# A minibinder for the strand edge of an NAD(+) kinase

A histidine sits in a loop just beyond an exposed strand of NAD(+) kinase from a Dehalococcoidia bacterium. That loop, the strand and a neighbouring patch of aromatic and aliphatic side chains form the site for an 88-residue minibinder. Nothing here is measured in a lab: the structures are predicted, and every effect is judged by computation.

The target, possibly one domain of the enzyme: MLEAELCPPHQEHEPPRIFYALNDVVVARGAIARVIYVEASIDGEALTTYKADGAIVATATGSTGYSLAAGGPILHPQAEEFLLLPILPHLSSAYPLVLPPTVVVKLRISTVHQATLSIDGHINLPLASGATIAIKHSSNRTRFLRIHPETSFYGSLEQKLKGKQ

The starting binder: QLKYNSYMSIKKGDNVLQIYSADEKGLYWNIFIKVKGEEIPIIIEADSEKDADKVLKITNKFIKIFKKDVTKEDVEDFIKDLEEINNN

Predicted structure:
Amino acid sequence: MLEAELCPPHQEHEPPRIFYALNDVVVARGAIARVIYVEASIDGEALTTYKADGAIVATATGSTGYSLAAGGPILHPQAEEFLLLPILPHLSSAYPLVLPPTVVVKLRISTVHQATLSIDGHINLPLASGATIAIKHSSNRTRFLRIHPETSFYGSLEQKLKGKQ
Amino acid sequence: QLKYNSYMSIKKGDNVLQIYSADEKGLYWNIFIKVKGEEIPIIIEADSEKDADKVLKITNKFIKIFKKDVTKEDVEDFIKDLEEINNN
């Protein structure tokens, strides 16, 4: 799992927020169809600035989701590594990176328009320019609870298509 | 009171409770609990609105306990209550 710490821009004086992700942490442009700038660093060393629709940080489990659609590799489910890649880079040839589980990725958002932070495709939060997100491998204390999971998607879909139930 | 598709953050001394209900149907929850220095993140996926309602009720009950005098046993009871939804 990933731990993501959202730090607001200095002038907002908001406390940091902590999120946990099974699959991915995504920073993307909002409703305005303009590229955003995502300054990426790894363990405090500047890596690049993505000029893109956004950036994805994904787990091995998340490597088959949005990361895959954005051109990332599939990771074995037992891999401890995680991914960093851009979404539709406009003017850069940035490639997906496979990162060791020990590093911290920092993303700093620079945009004239509002960007969005997405966690596991479920949590969506606005991001102001100058916000930073620090992403690292989580300590293994996260509790994941699935409550009465759907046991057969295709079986349920087949019955609905037949007009029963 | 907590609602679907909402965020709540409560700090009482060094204790912290953050709750994200991420959708209009209450099917995804991201909960961060810090009590007596122990950090316990919880991710919940419910597959029905009936189960989401049970999660909401249990979580609102825990919020009331957290605001008064929360213990580590209260956190474990909260987690146990959530897990027991599967038994019904």

In the starting model, the binder's fourth strand pairs with target Arg143 to Ile147. Its second and third strands face target Phe19, Tyr20 and Ile123, while its two helices approach target Leu145 and that histidine, His148. Each design is built on the best design so far and compared with it. All substitutions are in the binder.

## 1. Positions 51 and 55

Q: What happens when aspartate 51 goes to leucine and valine 55 to phenylalanine, both in the first helix?

A: The pair is expected to reduce affinity and is dropped. Binder Asp51 originally touches target Ile147 and hydrogen bonds to His148, while binder Val55 only grazes Ile147. The variant cannot be placed reliably on the target, so its contacts are unknown. Added bulk may crowd this corner, but neither substitution can be singled out.

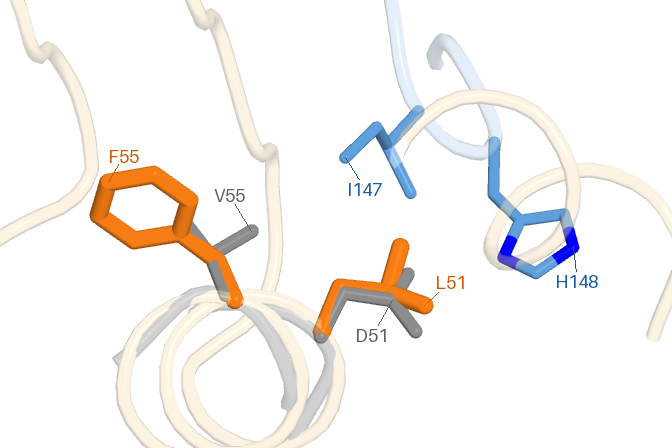
Aspartate 51 to leucine and valine 55 to phenylalanine, laid onto the earlier pose near target Ile147 and His148, with old side chains gray, new ones orange and target residues blue. The close-ups each come from a single predicted structure, whose polar contacts are dashed; the discussion ignores those that don't recur across predictions.

## 2. Position 28

Q: What does tyrosine 28 to phenylalanine do in the third strand?

A: Predicted affinity is about the same, and the tyrosine stays. Binder Tyr28 hydrogen bonds to target Asp120 and rests against His122 and Ile123. Phenylalanine lacks the hydroxyl and keeps only the His122 contact, which suggests that the bond to Asp120 contributes little.

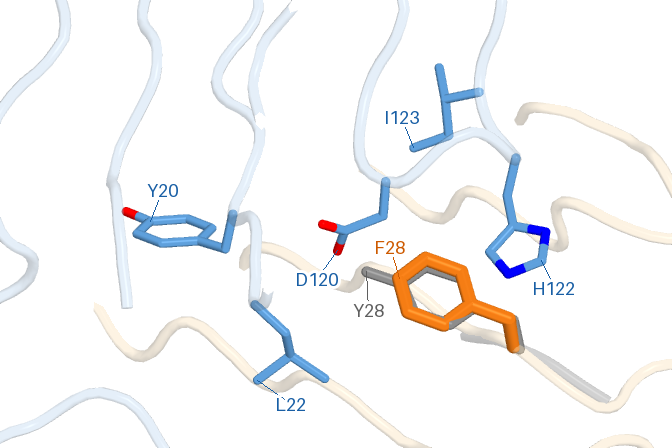
Tyrosine 28 to phenylalanine, with target Asp120, His122 and Ile123.

## 3. Positions 43 and 51

Q: How about isoleucine 43 to valine in the fourth strand, with aspartate 51 to serine?

A: No real change in affinity is expected, and neither is kept. Binder Val43 preserves the backbone pairing and the contacts with target Tyr20, Leu22 and Phe144, and also touches Met1. Binder Ser51 gives up target Ile147 and the His148 hydrogen bond for a contact with Pro149. Unless the two effects cancel, both positions tolerate a smaller side chain of similar character.

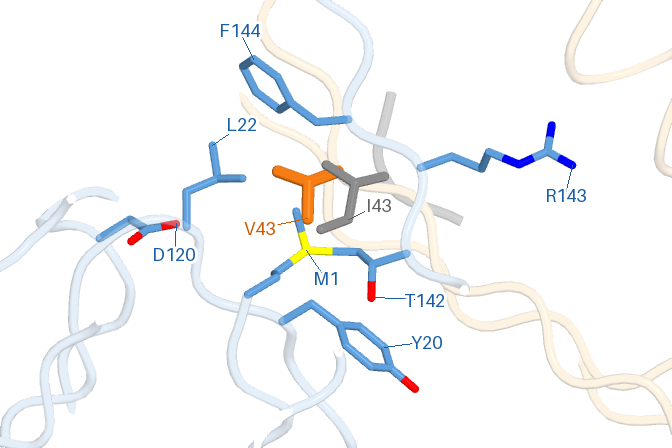
Isoleucine 43 to valine, with target Met1, Tyr20, Leu22 and Phe144.

## 4. Position 32

Q: What follows from phenylalanine 32 to serine in the third strand?

A: This substitution is expected to enhance affinity, giving a new best design so far. Binder Phe32 simply leans against target Tyr20. Serine keeps a contact and adds a hydrogen bond to that tyrosine. A small polar partner seems to suit it better than a second ring.

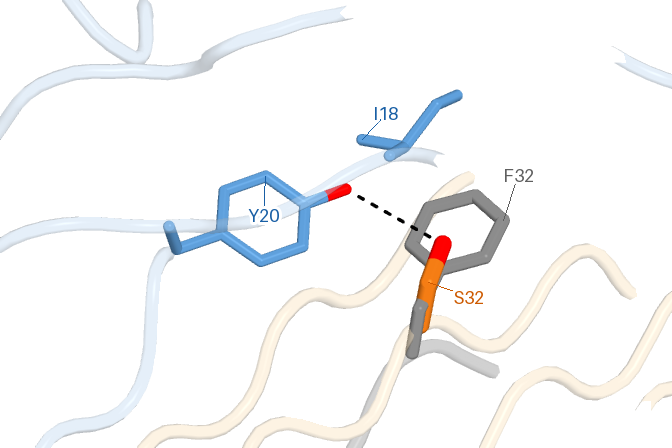
Phenylalanine 32 to serine, with target Ile18 and Tyr20.

## 5. Position 20

Q: And tyrosine 20 to glutamine, in the binder's second strand?

A: Predicted affinity rises, and the glutamine is carried forward. The binder's tyrosine lies against target Phe19 and Ile123. Gln20 keeps the Ile123 contact and hydrogen bonds to target Arg17. Its flexible chain probably suits a spot where hydrophobic surface borders a charged group.

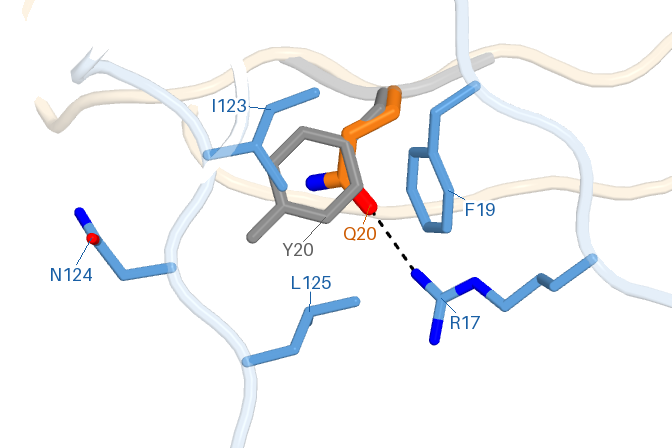
Tyrosine 20 to glutamine, with target Arg17, Phe19 and Ile123.

## 6. Position 45

Q: What is the effect of glutamate 45 to threonine in the fourth strand?

A: Affinity is expected to stay about level, so the substitution is set aside. Binder Glu45 forms a salt bridge with target Arg146. Threonine loses it but still touches target Phe144 and keeps the backbone hydrogen bonds to Leu145 and Ile147. The salt bridge appears dispensable, perhaps because threonine fits well in a strand.

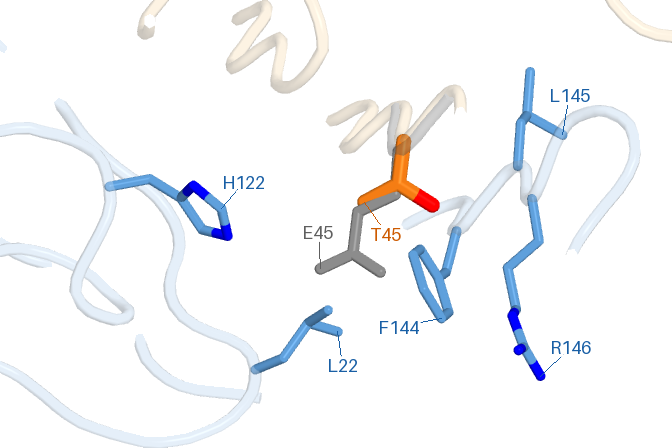
Glutamate 45 to threonine, with target Phe144, Leu145 and Arg146.

## 7. Position 51

Q: What does aspartate 51 to isoleucine do on its own?

A: It is expected to reduce affinity and is not kept. Binder Ile51 still meets target Ile147 but loses the hydrogen bond to His148. The backbones of binder Ile85 and Asn86 also lose their bonds to that histidine, and binder Glu38 loses a salt bridge to target Arg141. Since serine seemed tolerable without the His148 bond, the likelier trouble is a bulky hydrophobic group disturbing its polar neighbours.

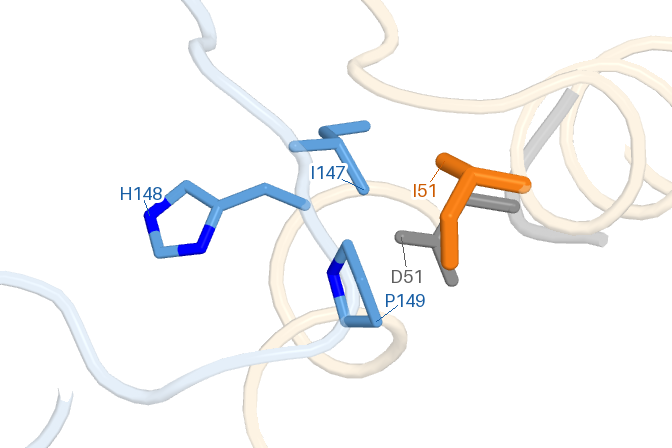
Aspartate 51 to isoleucine, with target Ile147, His148 and Pro149.

## 8. Position 41

Q: How does the fourth strand respond to proline 41 to glutamate?

A: A large loss of affinity is predicted, and the proline stays. Binder Pro41 nestles against target Tyr20 and Thr142, and its backbone pairs with Arg143. The glutamate variant yields no trustworthy model of the complex. A compact, rigid ring plausibly sets up the strand pairing in a way that a flexible, charged chain cannot.

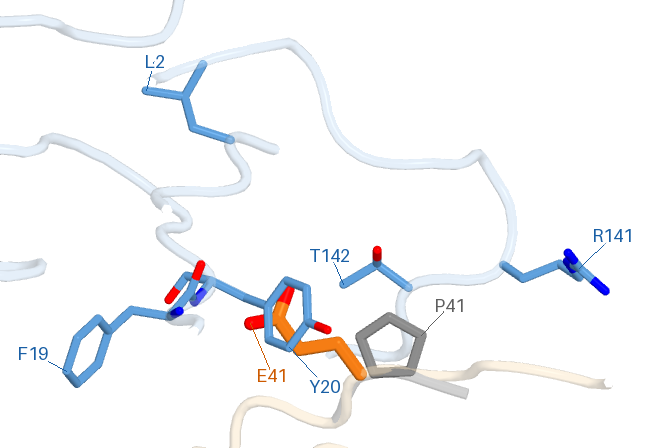
Proline 41 to glutamate, laid onto the earlier pose near target Tyr20 and Thr142.

## 9. Positions 45 and 88

Q: What if glutamate 45 to threonine comes with asparagine 88 to glutamine, at the binder's C-terminus?

A: Together they are expected to enhance affinity, and both are adopted. Binder Thr45 again keeps the strand pairing and loses the salt bridge to target Arg146. Binder Asn88 hardly reaches target His148, whereas Gln88 hydrogen bonds to it through the backbone. Threonine alone was neutral in design 6, so the gain points to the glutamine, alone or in combination.

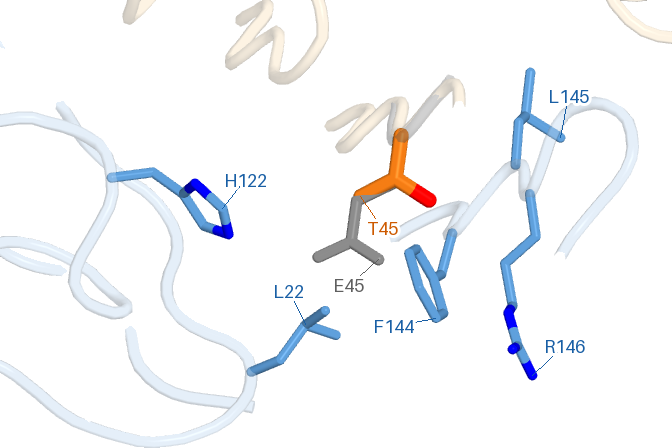
Glutamate 45 to threonine, with target Phe144, Leu145 and Arg146.

## 10. Positions 30 and 83

Q: What comes of asparagine 30 to glutamine in the third strand, plus glutamate 83 to leucine in the second helix?

A: The modelled affinity improves, making this the best design so far. Binder Gln30 keeps the hydrogen bond to the backbone of target Tyr20 and the contacts with Tyr20 and Ile123, but leaves Phe19. Binder Leu83 touches target Leu145 as the glutamate did, now with a better hydrophobic match, and binder Ile79 joins it. Elsewhere, binder Gln20 gains a bond to the backbone of target Ile18, while binder Tyr28 releases target Asp120. Either substitution could account for the gain.

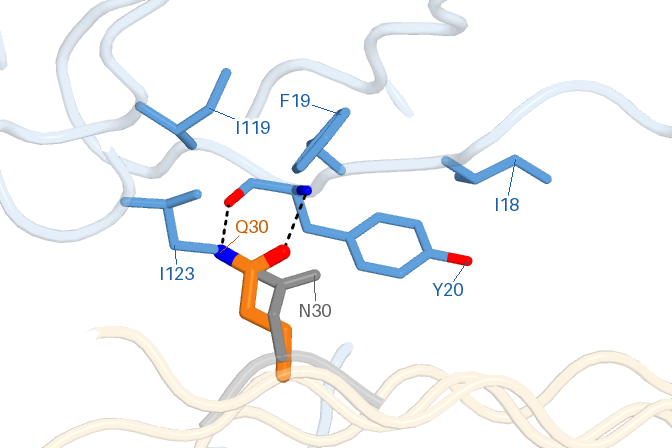
Asparagine 30 to glutamine, with target Phe19, Tyr20 and Ile123.

## 11. Positions 22 and 47

Q: What about two loop substitutions, alanine 22 to glycine and aspartate 47 to tryptophan?

A: This pair is expected to enhance affinity, and both carry forward. Binder Gly22 largely gives up alanine's contacts with target His122 and Ile123. Binder Trp47 loses a hydrogen bond to the backbone of target Glu150 but lies across Arg146, Pro149 and Glu150. A broad ring suits proline and arginine, and it removes a negative charge near a glutamate. That is an appealing explanation, though the glycine's share is untested.

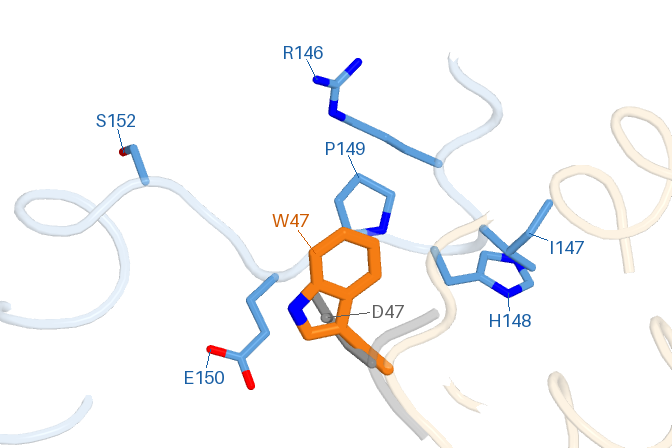
Aspartate 47 to tryptophan, with target Arg146, Pro149 and Glu150.

## 12. Position 82

Q: What does leucine 82 to valine do in the second helix?

A: It leaves predicted affinity essentially unchanged, and leucine is retained. Binder Leu82 touches target Leu145, while valine touches both Leu145 and Ile147. Either aliphatic side chain seems adequate for this hydrophobic patch.

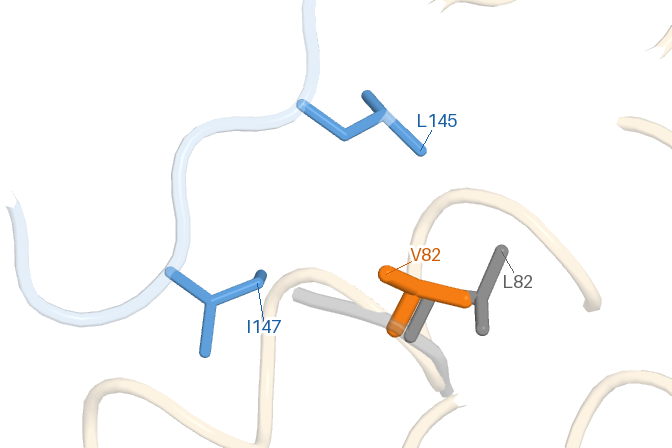
Leucine 82 to valine, with target Leu145 and Ile147.

## 13. Positions 20 and 82

Q: How do glutamine 20 to tryptophan and leucine 82 to phenylalanine fare?

A: They are expected to reduce affinity sharply and are discarded. Binder Trp20 covers target Phe19, Ile123 and Leu125 but loses the hydrogen bonds to Arg17 and the Ile18 backbone. Binder Phe82 still meets target Leu145. Binder Gln18 and Ser32 also lose their bonds to target Ile18 and Tyr20, respectively. Disruption of this polar network fits the result, although the phenylalanine may contribute.

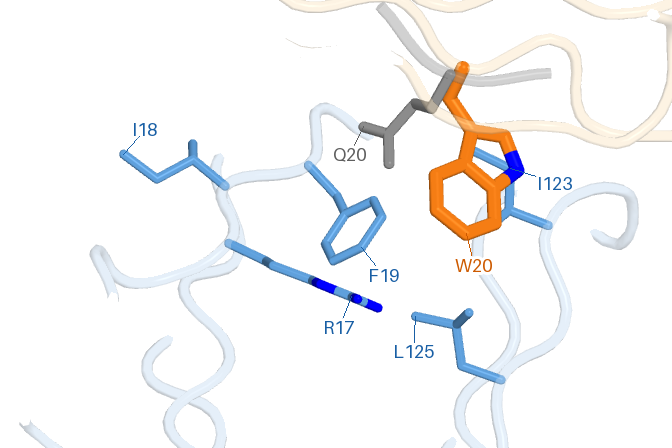
Glutamine 20 to tryptophan, with target Arg17, Ile18, Phe19, Ile123 and Leu125.

## 14. Positions 7 and 83

Q: What happens with tyrosine 7 to glutamate in the first strand, alongside leucine 83 to valine?

A: Predicted affinity falls steeply, so neither is kept. Binder Tyr7 rests against target Arg17, and glutamate replaces that contact with a salt bridge. Binder Val83 still touches target Leu145. However, binder Gln18 and Gln20 lose their bonds to the target Ile18 backbone, and binder Ser32 loses its bond to target Tyr20. Whichever substitution is responsible, the new salt bridge does not compensate.

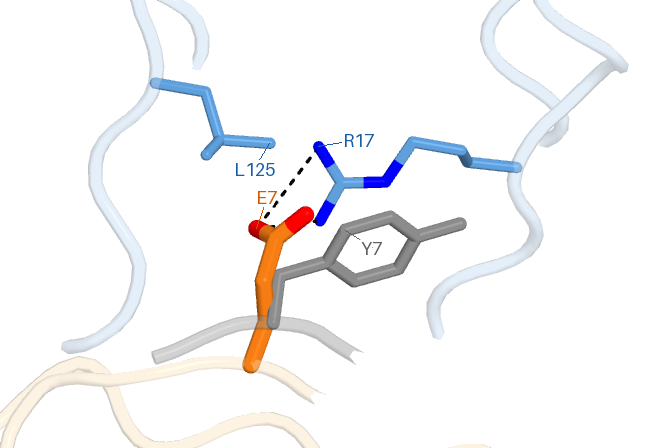
Tyrosine 7 to glutamate, with target Arg17 and Leu125.

## 15. Positions 32 and 51

Q: What results from serine 32 to threonine together with aspartate 51 to glutamate?

A: A large reduction in affinity is expected, and both are dropped. Binder Thr32 touches target Tyr20 without hydrogen bonding to it. Binder Glu51 only skims target Ile147 and His148, and the backbone of binder Ile85 loses its bond to that histidine. Each substitution adds just one carbon, suggesting that at least one of these positions is sensitive to size.

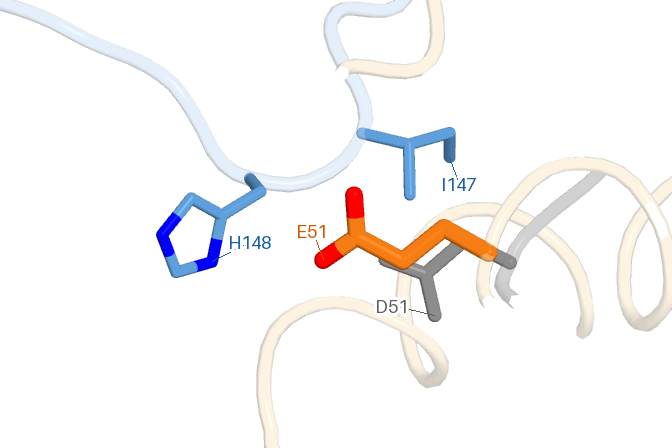
Aspartate 51 to glutamate, with target Ile147 and His148.

## 16. Positions 20 and 45

Q: What about glutamine 20 to tyrosine, combined with threonine 45 to tryptophan?

A: The pair is expected to reduce affinity greatly and is not adopted. The binder's restored Tyr20 touches only target Ile123, giving up Phe19 and the hydrogen bonds to Arg17 and Ile18. Binder Trp45 keeps the backbone pairing and reaches target His122. Design 5 already favors glutamine over tyrosine, so the reversal probably explains some of the loss, while the tryptophan's effect is unresolved.

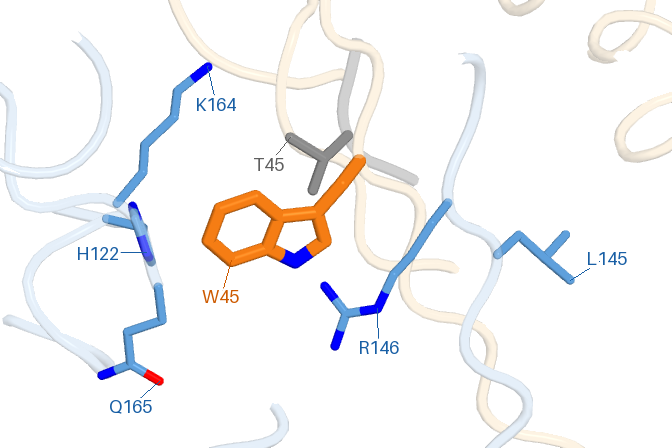
Threonine 45 to tryptophan, with target His122, Leu145 and Arg146.

## 17. Position 55

Q: What does valine 55 to alanine do in the first helix?

A: Modelled affinity drops substantially, and the valine stays. Binder Val55 only brushes target Ile147, and alanine makes no lasting contact, which hardly explains so large an effect. Farther away, binder Ser32 loses target Tyr20 and binder Gln20 loses target Ile123. Valine may be the right size to support the binder's own fold.

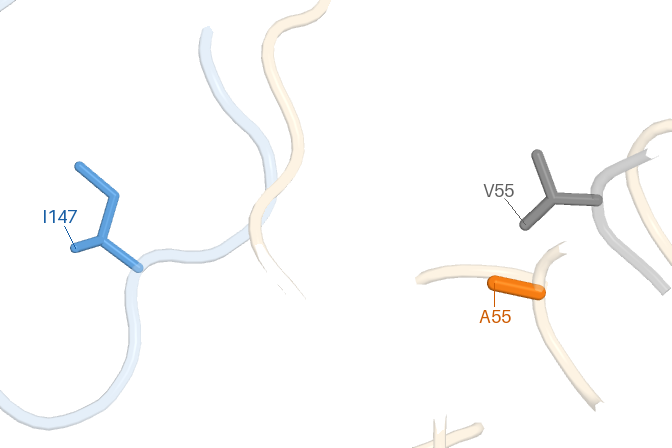
Valine 55 to alanine, with target Ile147.

## The resulting binder

Design 11 is the best overall, with a confidently modelled interface and an affinity expected to be far above that of the start. It carries tyrosine 20 to glutamine, alanine 22 to glycine, asparagine 30 to glutamine, phenylalanine 32 to serine, glutamate 45 to threonine, aspartate 47 to tryptophan, glutamate 83 to leucine and asparagine 88 to glutamine. The bond from binder Gln88 to target His148 does not persist in this model.

Its sequence: QLKYNSYMSIKKGDNVLQIQSGDEKGLYWQISIKVKGEEIPIIITAWSEKDADKVLKITNKFIKIFKKDVTKEDVEDFIKDLLEINNQ

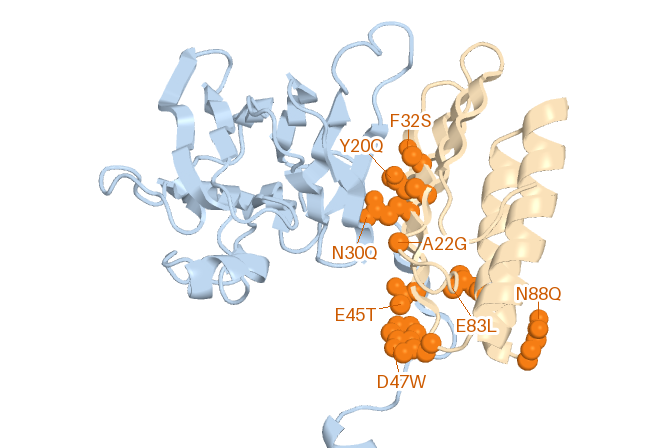
The whole final complex, with the target pale blue, the binder pale orange and the side chains that differ from the start as orange spheres.

## What this target wants

The predictions favor a binder strand paired with target Arg143, Leu145 and Ile147, with proline at binder position 41 and an aliphatic residue at 43. Target Leu145 suits aliphatic partners at binder positions 79, 82 and 83. Near target Arg17, Ile18 and Tyr20, the models prefer hydrogen bonding from binder Gln20 and Ser32, with Gln18 and Gln30 bonding to the target backbone.

Around target His148, they favor a small polar residue at binder position 51, valine at 55 and a helix end that offers backbone hydrogen bonds. Binder Trp47 looks well matched to target Arg146 and Pro149, though it is only tested alongside Gly22.

The predictions argue against aromatic rings at binder positions 20 and 32, glutamate at 41, larger side chains at 51 and alanine at 55. They also give little reason to chase salt bridges to target Arg17 or Arg146, especially at the cost of the surrounding hydrogen bonds.